# Side-chain swaps in an antibody Fv against a bacterial esterase

The target is a bacterial esterase: MGKLAVADVDAVLFQTTLRVQVGDVNYGGHLANDAVLRLCHEVRMRWLAGLGWSETDAGGAGLIMADAAVQYLAQGFYGDELSAEMGVEDIGKGGFALLFRLTRITDGKVLARARTGMVCFDYARQKVCRLPEALKTVLEVV

The starting Fv, numbered sequentially along each chain: VH: QVQLVQSGAEVKKPGASVKVSCKASGYTLGFYLINWVRQAPGQGLEWMGEIDQFFGDTYYDEKFQGRVTMTRDTSISTAYMELSRLRSDDTAVYYCARSSLLWPFAIDYWGQGTTVTVSS VL: DIQMTQSPSFLSASVGDRVTITCRASQSVYYYLAWYQQKPEKAPKRLIYKAKKLESGVPSRFSGSGSGTEFTLTISSLQPEDFATYYCQQSYSTHETFGQGTKLEIK

Structure prediction before any mutation:
Amino acid sequence: MGKLAVADVDAVLFQTTLRVQVGDVNYGGHLANDAVLRLCHEVRMRWLAGLGWSETDAGGAGLIMADAAVQYLAQGFYGDELSAEMGVEDIGKGGFALLFRLTRITDGKVLARARTGMVCFDYARQKVCRLPEALKTVLEVV
Amino acid sequence: QVQLVQSGAEVKKPGASVKVSCKASGYTLGFYLINWVRQAPGQGLEWMGEIDQFFGDTYYDEKFQGRVTMTRDTSISTAYMELSRLRSDDTAVYYCARSSLLWPFAIDYWGQGTTVTVSS
Amino acid sequence: DIQMTQSPSFLSASVGDRVTITCRASQSVYYYLAWYQQKPEKAPKRLIYKAKKLESGVPSRFSGSGSGTEFTLTISSLQPEDFATYYCQQSYSTHETFGQGTKLEIK
Repeated sequence: MGKLAVADVDAVLFQTTLRVQVGDVNYGGHLANDAVLRLCHEVRMRWLAGLGWSETDAGGAGLIMADAAVQYLAQGFYGDELSAEMGVEDIGKGGFALLFRLTRITDGKVLARARTGMVCFDYARQKVCRLPEALKTVLEVV
Repeated sequence: QVQLVQSGAEVKKPGASVKVSCKASGYTLGFYLINWVRQAPGQGLEWMGEIDQFFGDTYYDEKFQGRVTMTRDTSISTAYMELSRLRSDDTAVYYCARSSLLWPFAIDYWGQGTTVTVSS
Repeated sequence: DIQMTQSPSFLSASVGDRVTITCRASQSVYYYLAWYQQKPEKAPKRLIYKAKKLESGVPSRFSGSGSGTEFTLTISSLQPEDFATYYCQQSYSTHETFGQGTKLEIK
């Protein structure tokens, strides 16, 4: 059996701060497992927006998520302030993986790591496509 | 199961052209590239170029630019490599080989090879 | 173009030996490197990808290491069926070049 492994963020492509909100917690007040991917999605959207892009037009192509993996390392709680760091790995011709590390600011404890496999998508043709040069340049600066 | 089945051996005279076919099966074509790689007798592997099976975009090694043409017919899941103005040093086994469009993991499956012999 | 240089070009070893083959890139290819085994009159077969990841069905005596410009394929205990030529390939650039090959003969 292959073990699911989530690489740690090494070179940081993008960083932002998140707050765990009431919609992110389960009945017991702990950060819900599925909320981690929603938080990572928010980080990705902020990264793209800072470049003047969106998930439907990231330098000339759309982005879709092909797969995801999450490691849960510590409990998160309502109101926690998180430093969210994003890196990149496995840059292919039409895909790349984003790596995430969510760290509680108050105690430095890493709550989660995640990996999302991203695929460039041509919405007009409804097909997977190659990375636009502008996107490739941004990813390879790291 | 992934299969790449190539056309049969060819014997050509110098100055002629050869067109080798590669029929793909067992996978979704839009996620993959077909590479063409040749191997002269007793020699190593030489990358010639690649073609995107769905969009048809091509990238050729500079050495073959102007002599090689890679095409595909998506209706029959077949890629083609044509090499023109053949010389005796083009004698080789020609392979088609699949790689991912998405991930940088290199070639994962190879065709059986097509022997092309160029002699007068 | 990124040049890939293998050493040695030729290697003779005995069953049970530890064998090491090196591949050097003319510029960094990070970890985007694969290793192939080719037996006479057969197509190459991938052994390793991402420098270190063992392909399914490949014996654990094969391992890969390295990153950047220098990579190593190791066979920890050579078997008779390991007689073959071995190639590295970088997959960092569009022009995915191969090393010139290492022919391994078993005594």

Every structure and effect described here is predicted, and none rests on a binding measurement.

## 1. Heavy-chain Phe55Ser/Leu101Phe

Heavy-chain Phe55Ser/Leu101Phe is predicted to strengthen binding and becomes the baseline. In CDR-H3, Phe101 keeps leucine's backbone hydrogen bonds to target Lys93 and Gly94. Where leucine rested only against target Arg130, the ring also covers Lys93, Gly94, Val128 and Cys129. In CDR-H2, Ser55 gives up packing on target Arg125, Lys127 and Cys129. The broader contact at 101 may outweigh that loss, though neither swap is tested alone.

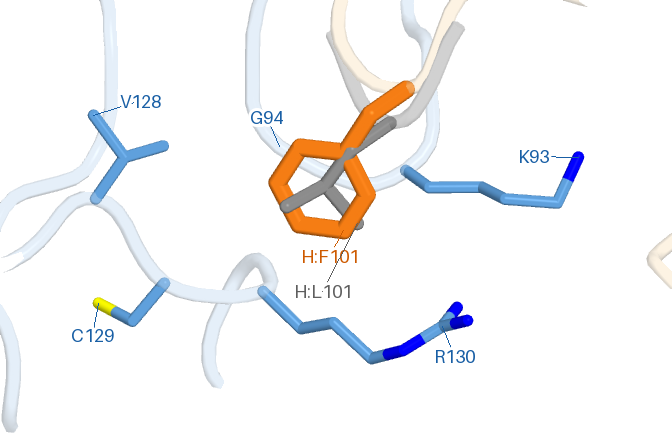
Heavy-chain Leu101Phe, with the old side chain gray, the new one orange, and target Lys93, Gly94, Val128, Cys129 and Arg130 blue. Throughout, dashed lines are the polar contacts of just the one model drawn; the discussion ignores those that don't recur across predictions.

## 2. Heavy-chain Leu102Pro/light-chain Tyr92Phe

With heavy-chain Leu102Pro/light-chain Tyr92Phe, predicted affinity is far lower. In the baseline, CDR-H3 Leu102 lies against target Gly94 and Val119 and forms a backbone hydrogen bond with Gly95, while Tyr92 only grazes target Glu140. The variant cannot be placed reliably. Proline lacks an amide hydrogen and restricts the backbone, so it plausibly disrupts pairing with the target strand.

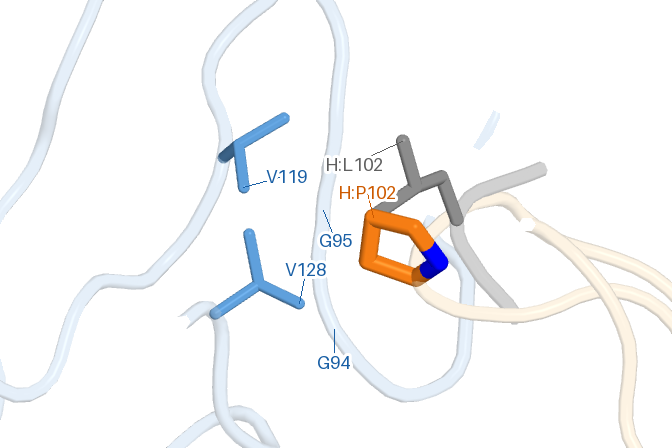
Heavy-chain Leu102Pro beside target Gly94, Gly95, Val119 and Val128.

## 3. Heavy-chain Leu33Tyr/light-chain Tyr32Trp

Heavy-chain Leu33Tyr/light-chain Tyr32Trp is expected to hurt considerably. Beforehand, CDR-H1 Leu33 rests against target Lys93, and CDR-L1 Tyr32 hydrogen-bonds to the backbone of target Ile91. Both swaps add bulk beside the same target loop, and tryptophan lacks tyrosine's hydroxyl. Crowding is a possible cause, but no dependable structure shows it.

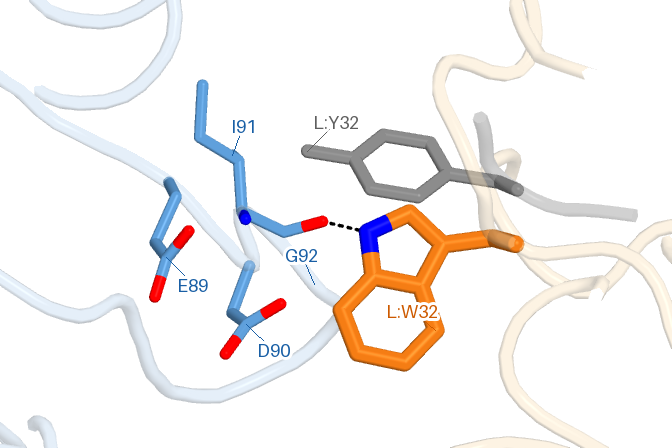
Light-chain Tyr32Trp near target Glu89, Asp90, Ile91 and Gly92.

## 4. Heavy-chain Pro104Glu/light-chain Glu96Tyr

Heavy-chain Pro104Glu/light-chain Glu96Tyr is predicted to weaken binding greatly. CDR-H3 Pro104 fits against target Asp90, Ile91 and Gly92, whereas glutamate only brushes the like-charged Asp90. In CDR-L3, Tyr96 replaces a salt bridge to target Lys93 with packing. Target Asp90 also loses contact with heavy-chain Phe105 and a hydrogen bond from light-chain Tyr31. New hydrogen bonding and packing between light-chain Tyr92 and target Glu140 apparently cannot compensate.

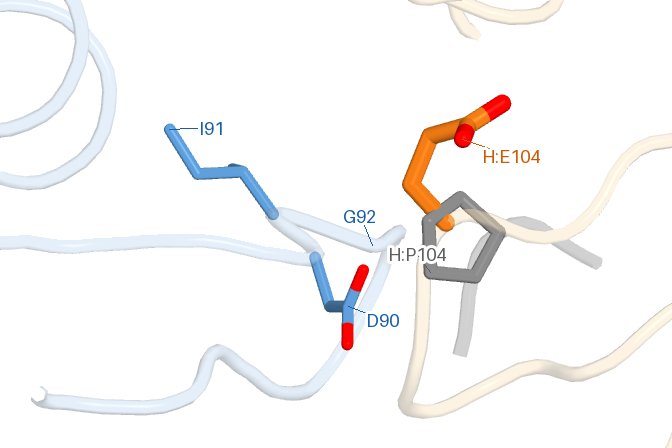
Heavy-chain Pro104Glu with target Asp90, Ile91 and Gly92.

## 5. Heavy-chain Leu33Trp/light-chain Thr94Lys

For heavy-chain Leu33Trp/light-chain Thr94Lys, predicted affinity is much lower. Both original residues border target Lys93, Leu33 packing against it and Thr94 scarcely reaching it. The variant's binding mode is uncertain. Tryptophan may be too large here, and the added positive charge may repel target Lys93.

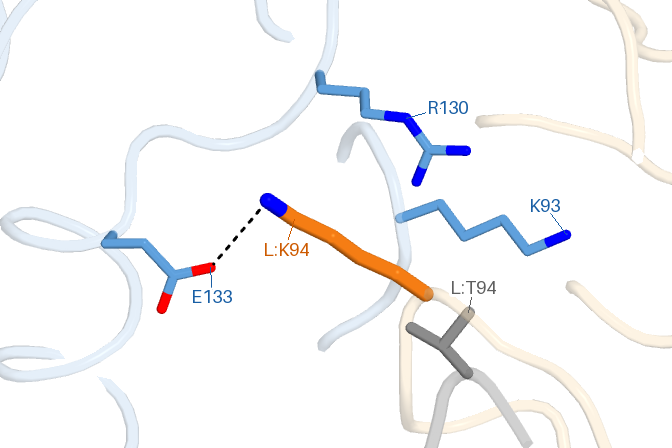
Light-chain Thr94Lys near target Lys93, Arg130 and Glu133.

## 6. Heavy-chain Glu50Arg/Phe101Ile

Heavy-chain Glu50Arg/Phe101Ile is expected to hurt severely, and it yields no trustworthy complex. In the baseline, CDR-H2 Glu50 forms salt bridges with target Lys93 and Arg130, so arginine probably turns attraction into repulsion. Branched isoleucine may also cover less of the surface that the Phe101 ring spans. The two effects cannot be separated.

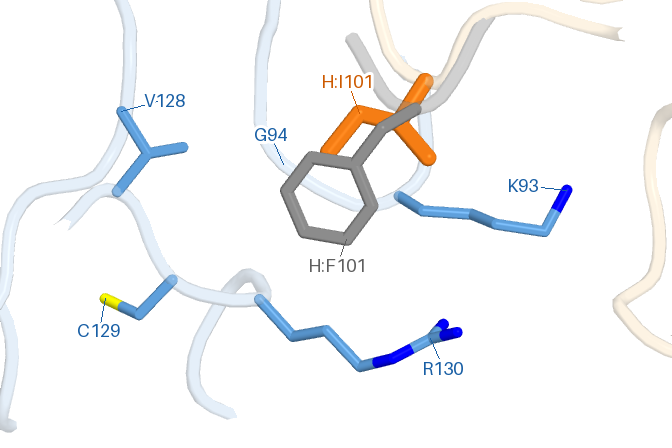
Heavy-chain Phe101Ile, laid onto the baseline's pose, with target Lys93, Gly94, Val128, Cys129 and Arg130.

## 7. Heavy-chain Phe54Leu/light-chain Tyr32His

Heavy-chain Phe54Leu/light-chain Tyr32His is predicted to weaken binding. Leu54 loses phenylalanine's packing on target Lys127. His32 retains the hydrogen bond to the target Ile91 backbone and adds packing there. Nearby, light-chain Tyr31 trades a hydrogen bond to target Asp90 for packing on it and a bond to the Ile91 backbone. Heavy-chain Phe105 leaves target Asp90, and light-chain Tyr92 settles against target Glu140. The losses seem to outweigh the gains.

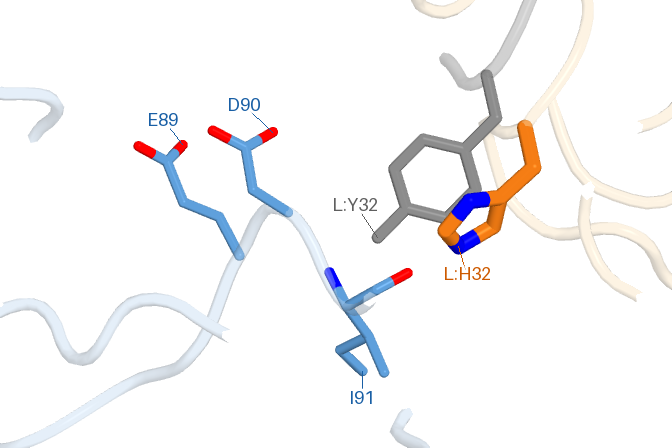
Light-chain Tyr32His beside target Glu89, Asp90 and Ile91.

## 8. Heavy-chain Phe105Ile/light-chain Thr94Asp

With heavy-chain Phe105Ile/light-chain Thr94Asp, predicted affinity is lower. Asp94 gains a salt bridge to target Arg130, where threonine only skimmed Lys93, but CDR-H3 Ile105 loses the ring's packing on target Asp90. Removing that ring may cost more than the new charge pair returns.

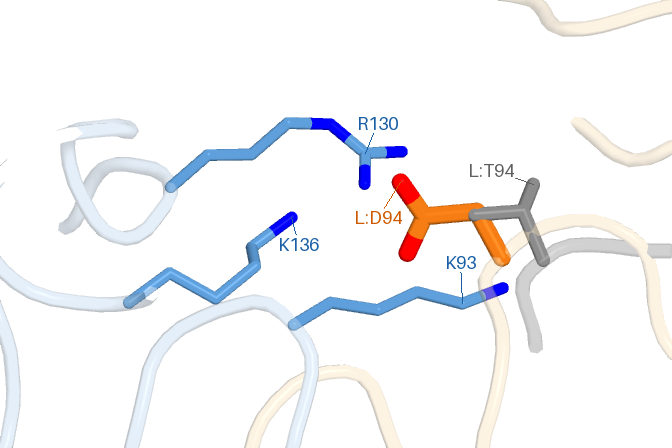
Light-chain Thr94Asp with target Lys93, Arg130 and Lys136.

## 9. Heavy-chain Leu102Ala/light-chain Glu96Asp

Heavy-chain Leu102Ala/light-chain Glu96Asp is expected to hurt substantially. Both swaps shorten a side chain. Alanine would lose much of leucine's contact with target Gly94 and Val119, and aspartate may fall short of the salt bridge to target Lys93. Both explanations are inferences, since the variant has no reliable placement.

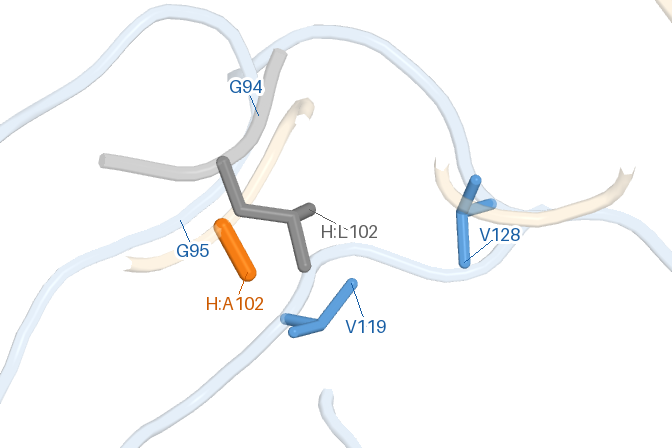
Heavy-chain Leu102Ala near target Gly94, Gly95, Val119 and Val128.

## 10. Heavy-chain Phe54Asp/light-chain Thr94Asp

For heavy-chain Phe54Asp/light-chain Thr94Asp, predicted affinity is higher, and both swaps join the baseline. Phe54 merely lay against target Lys127, whereas Asp54 answers its charge with a salt bridge. Asp94 touches target Lys93 and Arg130 only lightly, without the bridge seen in variant 8. The contacts point to position 54, although no variant isolates it.

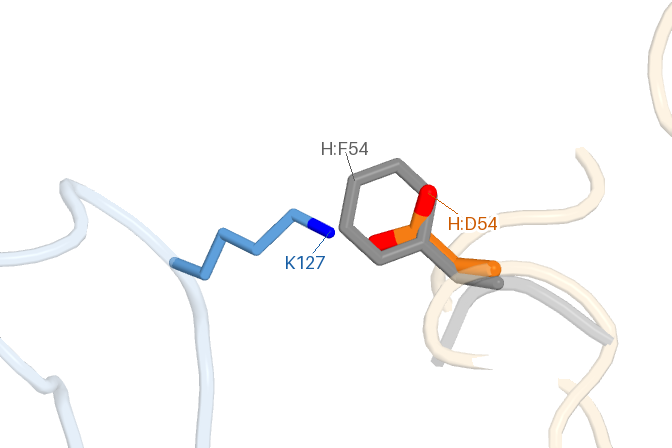
Heavy-chain Phe54Asp beside target Lys127.

## 11. Heavy-chain Phe105Tyr/light-chain Ser91Asp

Heavy-chain Phe105Tyr/light-chain Ser91Asp leaves predicted affinity about the same and is not carried forward. Tyr105 exchanges packing on target Asp90 for a hydrogen bond, and light-chain Lys50 gains packing on that residue. Asp91 just reaches target Lys93, where serine had no steady contact. The new polar contacts may only repay the cost of displacing water.

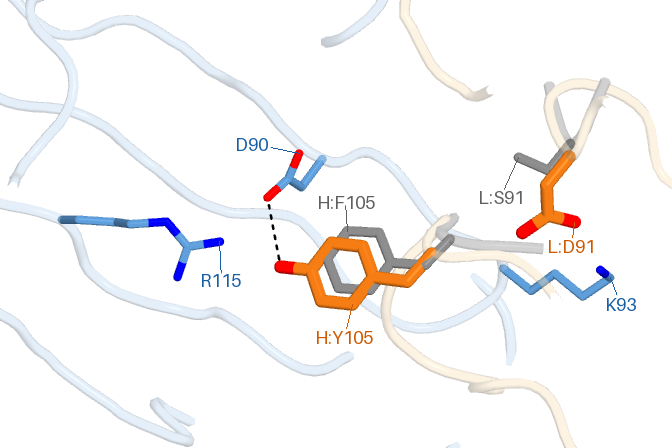
Heavy-chain Phe105Tyr/light-chain Ser91Asp with target Asp90, Lys93 and Arg115.

## 12. Heavy-chain Leu102Pro/light-chain Tyr92Phe

Repeated on the updated baseline, heavy-chain Leu102Pro/light-chain Tyr92Phe is again predicted to weaken binding sharply, with no credible complex. Tyr92 still has only marginal contact with target Glu140, so disrupted backbone pairing between Leu102 and target Gly95 remains the likelier cause.

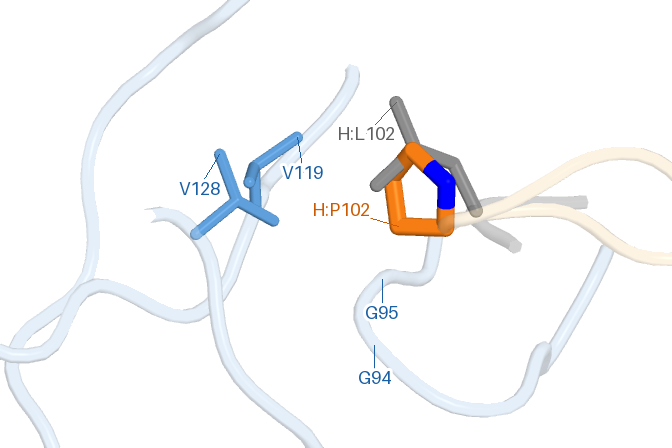
Heavy-chain Leu102Pro with target Gly94, Gly95, Val119 and Val128.

## 13. Heavy-chain Pro104Asn/light-chain Tyr31Asn

Heavy-chain Pro104Asn/light-chain Tyr31Asn is expected to hurt greatly. Asn104 only skims target Asp90, Ile91 and Gly92, where proline packed. The shorter Asn31 loses tyrosine's hydrogen bonds to the backbone and side chain of target Asp90. Both swaps appear to loosen the same loop contact.

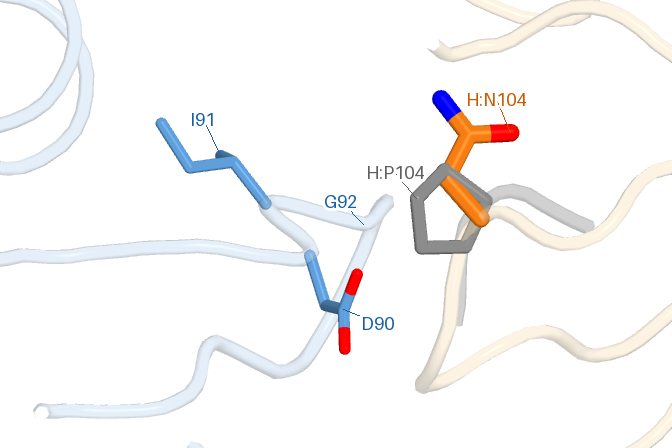
Heavy-chain Pro104Asn beside target Asp90, Ile91 and Gly92.

## 14. Heavy-chain Pro104Met/light-chain Tyr92Arg

With heavy-chain Pro104Met/light-chain Tyr92Arg, predicted affinity is far lower. Where tyrosine grazed target Glu140, Arg92 packs and forms a salt bridge. It also packs and bonds through its backbone to target Lys136, bringing like charges close. Heavy-chain Asp57, Leu102 and Trp103 gain contacts with target Arg125, Gly92 and Ala66, respectively.

However, Met104 keeps only a faint contact with target Asp90, which also loses a hydrogen bond from light-chain Tyr31 and packing from light-chain Tyr32. The bridge from heavy-chain Asp54 to target Lys127 disappears too. Gains elsewhere seem unable to replace proline's compact fit and these contacts.

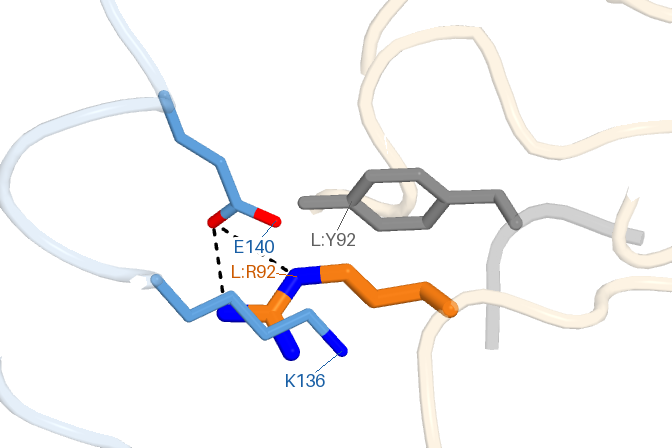
Light-chain Tyr92Arg near target Lys136 and Glu140.

## The final design and what the target favors

The best design is variant 10: VH: QVQLVQSGAEVKKPGASVKVSCKASGYTLGFYLINWVRQAPGQGLEWMGEIDQDSGDTYYDEKFQGRVTMTRDTSISTAYMELSRLRSDDTAVYYCARSSFLWPFAIDYWGQGTTVTVSS VL: DIQMTQSPSFLSASVGDRVTITCRASQSVYYYLAWYQQKPEKAPKRLIYKAKKLESGVPSRFSGSGSGTEFTLTISSLQPEDFATYYCQQSYSDHETFGQGTKLEIK

It carries heavy-chain Phe54Asp/Phe55Ser/Leu101Phe and light-chain Thr94Asp. Its predicted affinity is far higher than the starting Fv's, and its interface is modelled with moderate confidence.

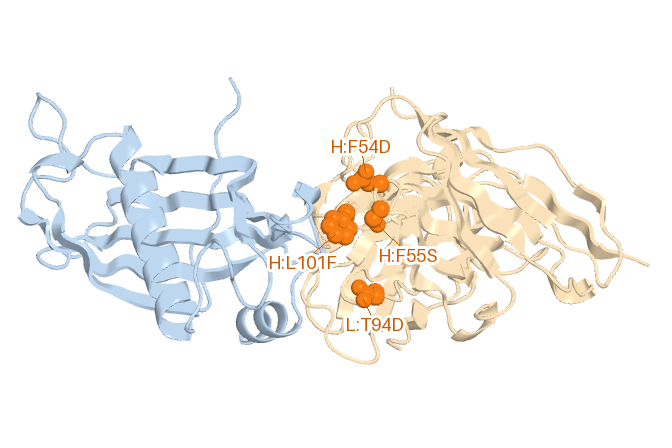
The final complex, with the target pale blue, the binder pale orange and the swapped side chains as orange spheres.

Because every swap came paired, preferences at single positions are inferred. The predictions favor a CDR-H3 fitted closely along target Asp90 to Phe96. On the heavy chain, this means an aromatic ring at 101, leucine with its backbone free to pair at 102, proline at 104 and an aromatic ring at 105. Heavy-chain Trp103, never swapped, covers target Gly95, Phe96 and Gly117.

Around this core, they favor complementary charge: glutamates at heavy-chain 50 and light-chain 96 for target Lys93, and aspartate at heavy-chain 54 for target Lys127. Light-chain Tyr31, Tyr32 and Lys50 supply hydrogen bonds and positive charge at target Asp90 and Ile91.

They disfavor positive charge near target Lys93 and Arg130, bulky rings at heavy-chain 33, proline or alanine at heavy-chain 102, and trading contacts on the central loop for contacts at the rim.